# Designing a minibinder for tRNA-specific adenosine deaminase

The target is tRNA-specific adenosine deaminase from the Terrabacteria group.

Target sequence: MPGKRENVISWDEFFMRAAVAASLRSKDPNTQVGACIADTNNRILSVGYNGTPSALNDDDFPWGTADDPLHDKHNYVIHAEANAILNYRGSLKDMAGATVYVTLFPCHECAKTLVQAGIGEVVYLDDKYCGTEDNLISKNILDRCGITYRQVQLGD

Starting binder: VDPGFDPEAMSGRMVKRYKKMFKNNVKIYKRKYKEAKAAGLKLDAESYKYRYEKWKEYLELLKLR

Predicted structure:
């Protein structure tokens, strides 16, 4: 007699795959990052990916790095976590204790933003820049503010 | 060196807010662990148990302040 399906993916896998799906919309040629914010009831609040501000015409946008700061993409791109928070149309109170699933460990600027949004937990796929100054600062911010973080793997 | 969670660096107002948040999270993830375990959802149960225990650890550290 058949019961319910036993090989249902975990919620962690589901939300991280949603973050990966969001990253596929990124126009950044080098680094495509996606984020998914889930509440404590396993509802997706929002998704985001790294990109330019929506009002910016990106036909002339310099997606590369350059010596001239006006043509360096790093000065214009908004990170996936920040976009996920800003894409949410409800009250910021809904994010209290929520979990951010992100494909790349947050930078220190995003860590500050996650604290201010009331995020309780970060789940990441890749910690590519582990040990860098930015990474250590980001982890110090999350640690001192009581925001937990943990890595997951996707079975591929 | 990982500085870890340090409630001594928090203001009294922040301690009160975070204590409430951690207490709620302990309750939520303890319940989710029990439900996932009873449902035979092993990966979810393992995740919820880890998260429950982590929030409990942070809550206990915060209470010492």
């Amino acid at each position: 007699m058949p019961g319910k399906r036993e090989n249902v993916i975990s919620w962690d896998e589901f939300f991280m795959r949603a973050a990966v799906a969001a990253s596929l919309r990124s126009k950044d040629p080098n680094t495509q990052v996606g984020a998914c914010i889930a509440d404590t009831n396993n509802r997706i609040l929002s998704v985001g990916y790294n990109g330019t501000p929506s009002a910016l015409n990106d036909d002339d946008f310099p997606w590369g790095t350059a010596d001239d700061p006006l043509h360096d993409k790093h000065n214009y791109v908004i990170h996936a976590e920040a976009n996920a928070i800003l894409n949410y149309r409800g009250s910021l109170k809904d994010m209290a204790g929520a979990t951010v699933y992100v494909t790349l460990f947050p930078c220190h600027e995003c860590a500050k933003t996650l604290v201010q949004a009331g995020i309780g937990e970060v789940v990441y796929l890749d910690d590519k820049y582990c040990g860098t100054e930015d990474n250590l600062i980001s982890k110090n911010i999350l640690d001192r503010c009581g925001i937990t973080y943990r890595q997951v793997q996707l079975g591929d | 060196v990982d500085p870890g969670f340090d409630p001594e660096a928090m203001s009294g107002r922040m301690v009160k807010r975070y204590k409430k948040m951690f207490k709620n999270n302990v309750k939520i993830y303890k319940r989710k662990y029990k439900e996932a375990k009873a449902a035979g959802l092993k990966l979810d149960a393992e995740s919820y148990k880890y998260r429950y225990e982590k929030w409990k650890e942070y809550l206990e550290l915060l209470k010492l302040r």

All structures and changes in binding described here come from computation, and none from measurement.

## Y58R

Q: What does Y58R do in the binder's second helix?

A: The modelled interaction gets weaker. Tyr58 lies against the target's Gly146 and Thr148, whereas the arginine variant cannot be placed reliably. In this particular background, the ring's contact may be hard to spare.

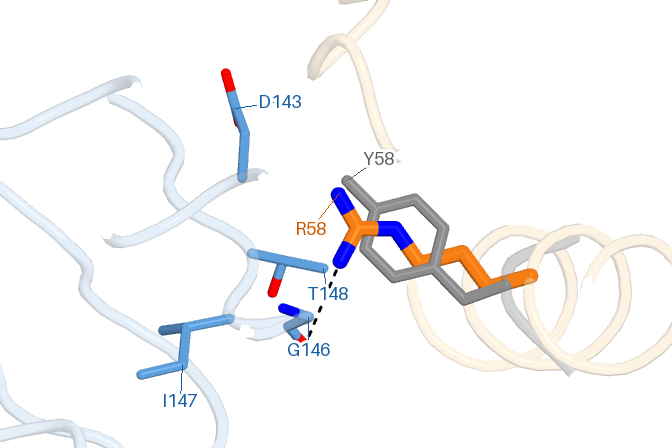
Y58R near target Gly146 and Thr148, with the old side chain gray, the new one orange and target residues blue. Throughout, dashed lines are the polar contacts of just the one model drawn; some don't hold up in repeat predictions, and the text doesn't count them.

## W55F

Q: How does W55F, one turn earlier, affect the starting design?

A: The modelled interface improves. Trp55 rests on target Gly120 and Thr148, while Phe55 meets Gly120 and Glu121. The smaller ring may let the first helix settle closer: binder Met21 now reaches target Gly97 and Gly120, and binder Asn25 hydrogen-bonds to the Gly97 backbone. W55F is carried forward.

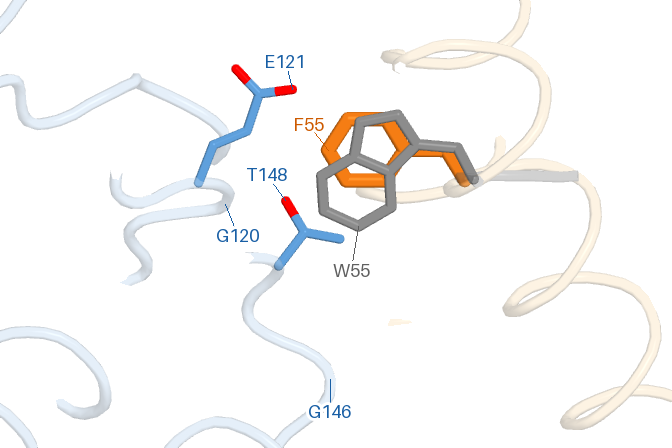
W55F beside target Gly120, Glu121 and Thr148.

## N25L

Q: What follows from N25L in the first helix?

A: The predicted effect is about neutral. Leucine trades the hydrogen bond to target Gly97 for nonpolar contact with it. Binder Tyr18 and Arg51 gain hydrogen bonds to the target's Cys145 backbone and Thr99, respectively, but Met21 loses its packing. These changes seem to cancel, and Asn25 stays.

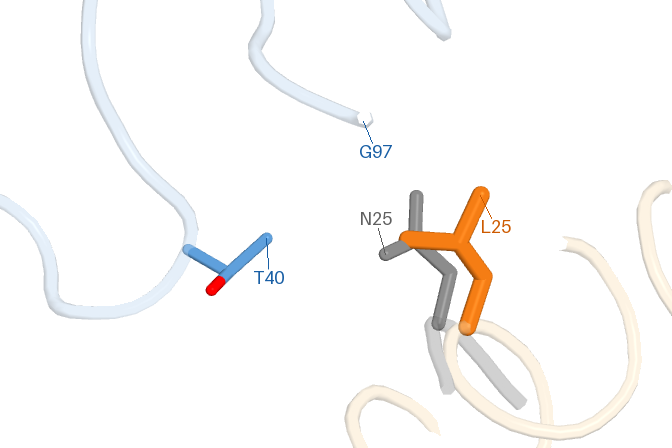
N25L with target Thr40 and Gly97.

## K32Q

Q: Does K32Q, which removes a charge from the first helix, matter?

A: The variant performs about the same in silico. Lys32 only grazes the target loop from Thr40 to Asn42, whereas Gln32 hydrogen-bonds to the Thr40 backbone. Binder Tyr29 also gains a hydrogen bond to target Glu121. Exposed bonds compete with water, which may explain the lack of benefit. K32Q is not kept.

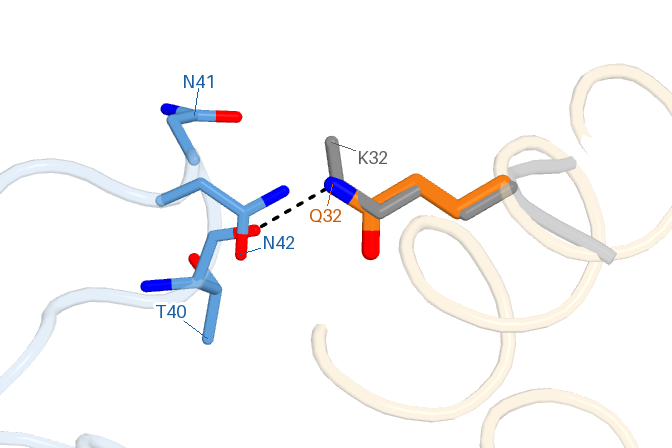
K32Q beside target Thr40, Asn41 and Asn42.

## I28Y, K54G and Y58F

Q: How do I28Y, K54G and Y58F fare together?

A: They underperform the best design so far by a wide margin in silico, leaving the binder's position uncertain. Beforehand, Ile28 touches target Thr40, Lys54 touches Thr148, and Tyr58 covers Gly146 and Thr148. Tyrosine may crowd Thr40, and glycine both removes a side chain and tends to loosen a helix, but neither effect is isolated.

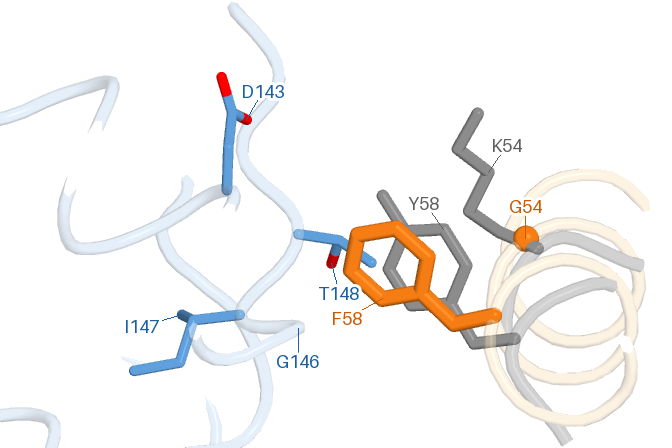
Y58F and K54G overlaid on the earlier pose, near target Gly146 and Thr148.

## F5L and M10S

Q: What happens with F5L and M10S in the binder's opening loop?

A: The modelled interface deteriorates sharply, and no dependable arrangement emerges. Phe5 had covered target Cys145 and Gly146, with Met10 brushing Arg144 and Cys145. Both replacements shrink the nonpolar surface offered to this patch, and either could be responsible.

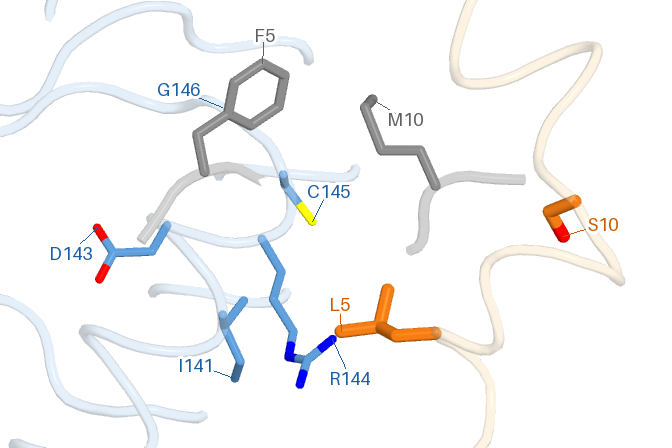
F5L and M10S overlaid on the earlier pose, near target Arg144, Cys145 and Gly146.

## Y18L and R51P

Q: What comes of changing both helices with Y18L and R51P?

A: The predicted effect is strongly negative, with no trustworthy placement. Tyr18 had leaned on target Cys145 and Ile147, and Arg51 had formed salt bridges with target Asp12 and Glu121. Proline removes that charge and disrupts helical hydrogen bonding, making it the likelier cause, though this pair alone cannot show that.

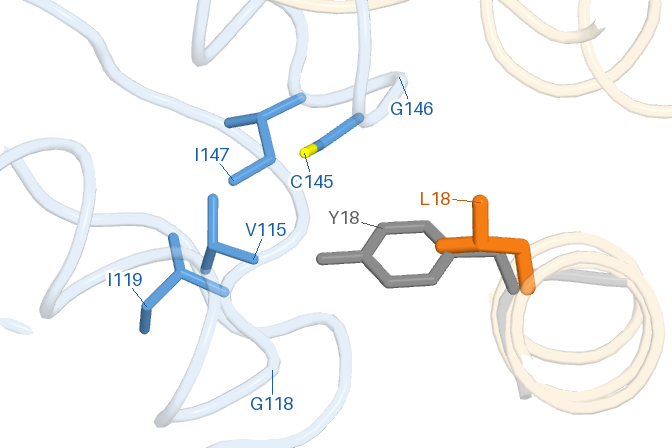
Y18L overlaid on the earlier pose, near target Cys145 and Ile147.

## R17V, Y29N and F55Y

Q: How does the binder respond to R17V, Y29N and F55Y?

A: The modelled interaction gets weaker. Val17 gives up arginine's hydrogen bond to the target's Gln116 backbone, and Asn29 gives up tyrosine's contact with Thr40. Tyr55 merely skims Gly97 and Gly120, perhaps because its hydroxyl fits poorly there.

Binder Pro3 and Arg51 gain contacts, but Met21, Phe22 and Asn25 lose theirs to target Gly120, Gly146 and Gly97, respectively. The cost cannot be assigned to one substitution.

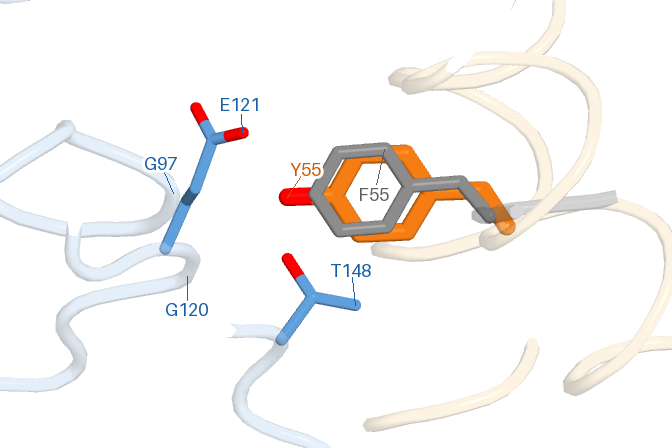
F55Y among target Gly97, Gly120 and Glu121.

## R51K

Q: What does R51K, which preserves the positive charge, do alone?

A: It underperforms badly in silico, and the complex becomes uncertain. Arg51 bridges target Asp12 and Glu121 while lying against Arg150. Arginine's broad, flat guanidinium group can span acids and stack against another arginine despite the like charge. Lysine's shorter reach and compact tip probably cannot do the same.

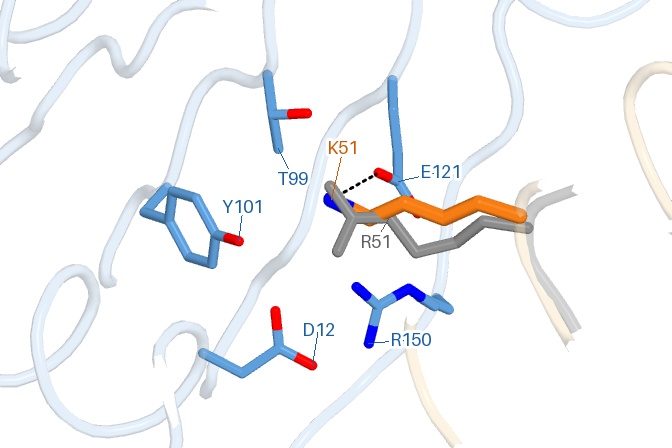
R51K among target Asp12, Glu121 and Arg150.

## S47D

Q: What is the effect of S47D in the second helix?

A: The modelled interaction gets much weaker, with no convincing fit. Ser47 hydrogen-bonds to target Asp12. Aspartate replaces a hydrogen-bond donor with a negative charge facing another negative charge, so repulsion is a reasonable inference.

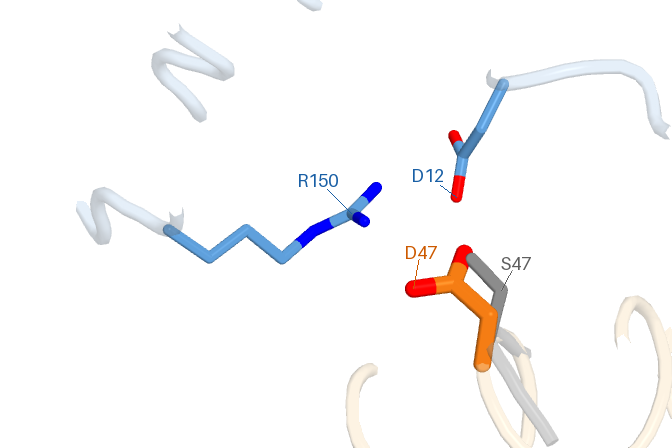
S47D overlaid on the earlier pose, near target Asp12 and Arg150.

## D44E

Q: What about D44E, which lengthens an acid early in the second helix?

A: The predicted effect is heavily negative, and the binder's placement is unresolved. Asp44 sits against target Ser10 and hydrogen-bonds to the Trp11 backbone. Such bonds demand precise geometry, and an extra methylene probably carries the carboxylate out of position.

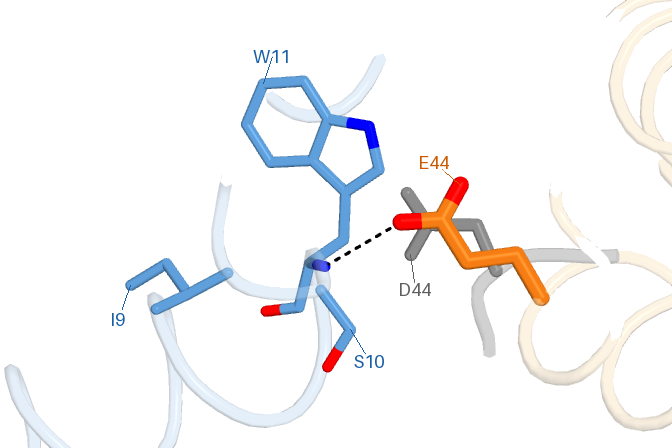
D44E beside target Ser10 and Trp11.

## G4K and Y18L

Q: How does the pairing of G4K with Y18L turn out?

A: It outperforms the best design so far in silico. Lys4, like the loop glycine before it, only brushes target Asp143 and Arg144. Leu18 touches Cys145 lightly, where tyrosine pressed against Cys145 and Ile147, and binder Pro3 gains contact with target Asn140.

These contacts do not clearly explain the gain, and neither substitution can take sole credit. Both are carried forward. Tolerance of Leu18 also points to proline as the earlier problem.

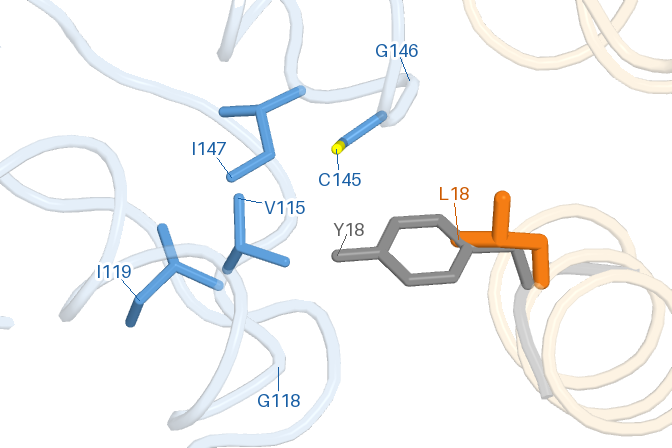
Y18L near target Cys145 and Ile147.

## R17M, F22W and Y50L

Q: What do R17M, F22W and Y50L do across the two helices?

A: The modelled interface deteriorates greatly. Met17 loses arginine's faint contact around target Gln116, Trp22 keeps phenylalanine's contact with Gly146, and Leu50 no longer reaches Arg150. Binder Phe55 also leaves target Gly120. Aromatic rings pair well with arginine, so losing Tyr50 may matter, but its share is unknown.

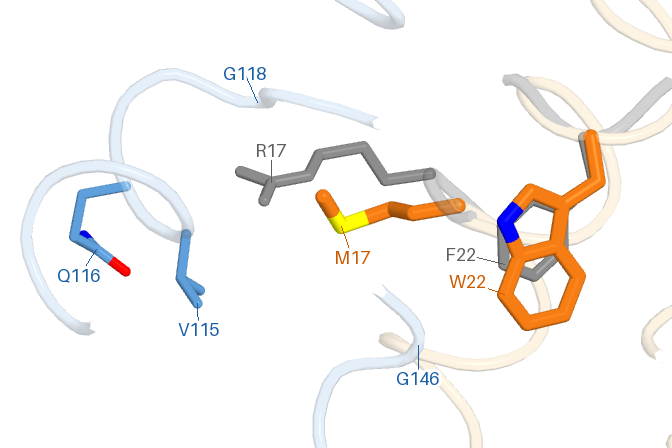
F22W and R17M near target Gln116, Gly118 and Gly146.

## F5A, Y48F and Y58N

Q: Where does the combination of F5A, Y48F and Y58N lead?

A: To a much weaker modelled interaction. Phe5 had covered target Cys145 and Gly146 and made a main-chain hydrogen bond with Asp143, while Ala5 holds no lasting contact. Phe48 lacks the hydroxyl that bonded to Asn42 and meets Trp11 instead. Asn58 hardly reaches Gly146 and Thr148.

Binder Leu18 moves against target Cys145, but Pro3 and Met10 lose contacts. The opening loop seems to loosen, though any of the substitutions could contribute to the result.

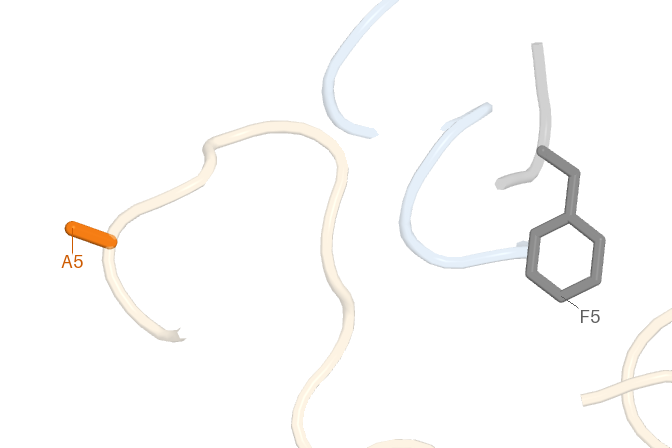
F5A with the old binder overlaid on the new pose, and no target residue near enough to draw.

## I28V, D44F and F55R

Q: What is predicted for I28V, D44F and F55R?

A: A large negative effect, with no credible docking. Ile28 had touched target Thr40, Asp44 had bonded to the Trp11 backbone, and Phe55 had rested on Gly120 and Glu121. Phenylalanine cannot reproduce the aspartate's bond, and arginine puts charge where a nonpolar ring sat. Either could account for the loss, and valine's role is unknown.

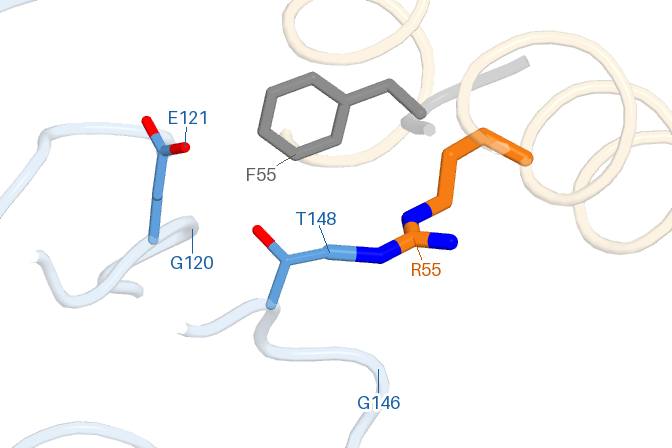
F55R near target Gly120, Glu121 and Thr148.

## D2W and D44M

Q: How do D2W and D44M, each replacing an acid, compare with the best design so far?

A: The pair underperforms severely in silico, without a reliable bound position. Asp2, in the opening loop, has no persistent target partner, whereas Asp44 holds the Trp11 backbone. Given the D44E result, methionine is the stronger suspect, although Trp2 is not tested alone.

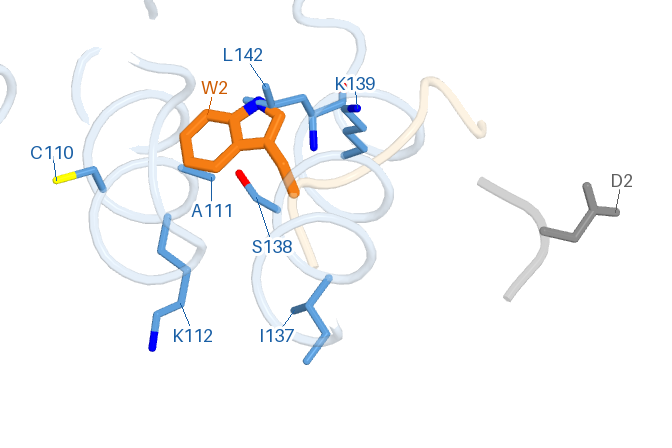
D2W overlaid on the earlier pose, near target Lys139 and Leu142.

## N25L with Lys4 and Leu18 present

Q: Does N25L behave differently in this background?

A: The modelled interaction is again essentially unchanged. Leucine replaces the hydrogen bond to target Gly97 with packing. Binder Lys32 bonds to the target's Thr40 backbone and Phe55 reaches Thr148, but Phe5 and Met10 leave Cys145, and Tyr29 leaves Thr40. The variant is set aside.

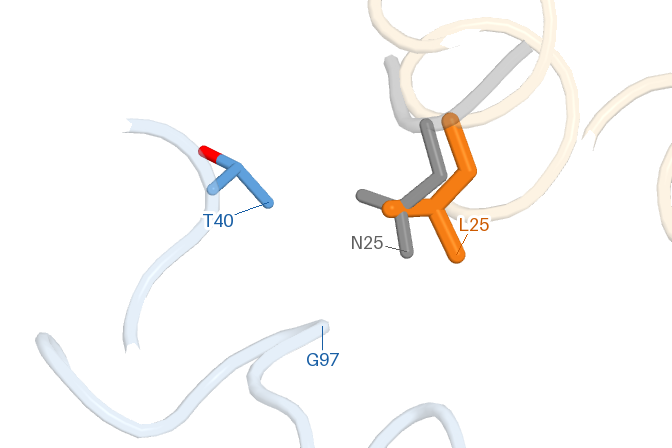
N25L beside target Gly97 and Thr40.

## N25L, I28A and Y58R

Q: What happens when N25L is combined with I28A and Y58R?

A: The modelled interface improves, and all three are kept. Leu25 lies against target Gly97 in place of asparagine's hydrogen bond, and the smaller Ala28 still touches Thr40. Arg58 retains tyrosine's contact with Thr148 and now hydrogen-bonds to the Gly146 backbone.

Binder Tyr29 gains a hydrogen bond to target Glu121, and Met14 takes over at Cys145 from Phe5 and Met10, while Phe55 leaves Gly120. Alanine may allow a subtle repositioning, but it is never tested alone. Since Y58R was unfavorable in the starting design and N25L neutral by itself, the surrounding residues appear to matter.

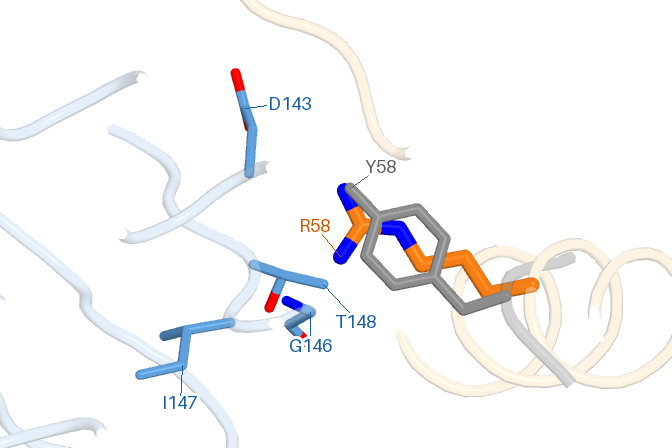
Y58R beside target Gly146, Ile147 and Thr148.

## The resulting design

This variant is the overall best, carrying G4K, Y18L, N25L, I28A, W55F and Y58R. It far outperforms the starting design in silico, and its interface is predicted with confidence.

Final binder: VDPKFDPEAMSGRMVKRLKKMFKNLVKAYKRKYKEAKAAGLKLDAESYKYRYEKFKERLELLKLR

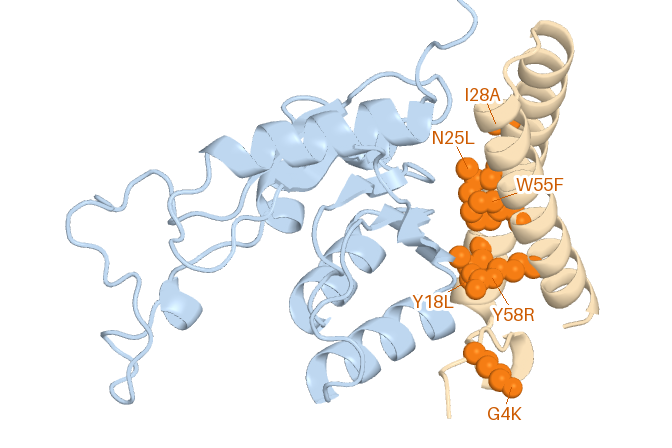
The whole final complex, with the target pale blue, the binder pale orange and side chains that differ from the start as orange spheres.

## What this target wants from a binder

The predictions favor a precise polar core on the binder's second helix: Asp44 at the target's Trp11 backbone, Ser47 donating to Asp12, and Arg51 bridging Asp12 and Glu121. Even conservative changes at 44 and 51 are costly in the models. Tyr48 at target Asn42, Tyr50 at Arg150 and Lys54 at Thr148 also look worth retaining, though they were changed only in combinations.

Around this core, the predictions favor nonpolar side chains against the target's glycines and Cys145. Binder Phe55 is preferred to tryptophan beside target Glu121, Met21 covers Gly97 and Gly120, Phe5 and Phe22 cover Gly146, and Met14 meets Cys145. Binder Tyr29 adds a ring and hydroxyl at target Thr40 and Glu121. Position 25 accepts asparagine or leucine, while Ala28 and Arg58 are supported only as part of their combination.

The models argue against an acid facing target Asp12, a longer or nonpolar side chain at binder position 44, and lysine at 51. More tentatively, they also disfavor proline or glycine within the second helix and a smaller side chain in place of Phe5.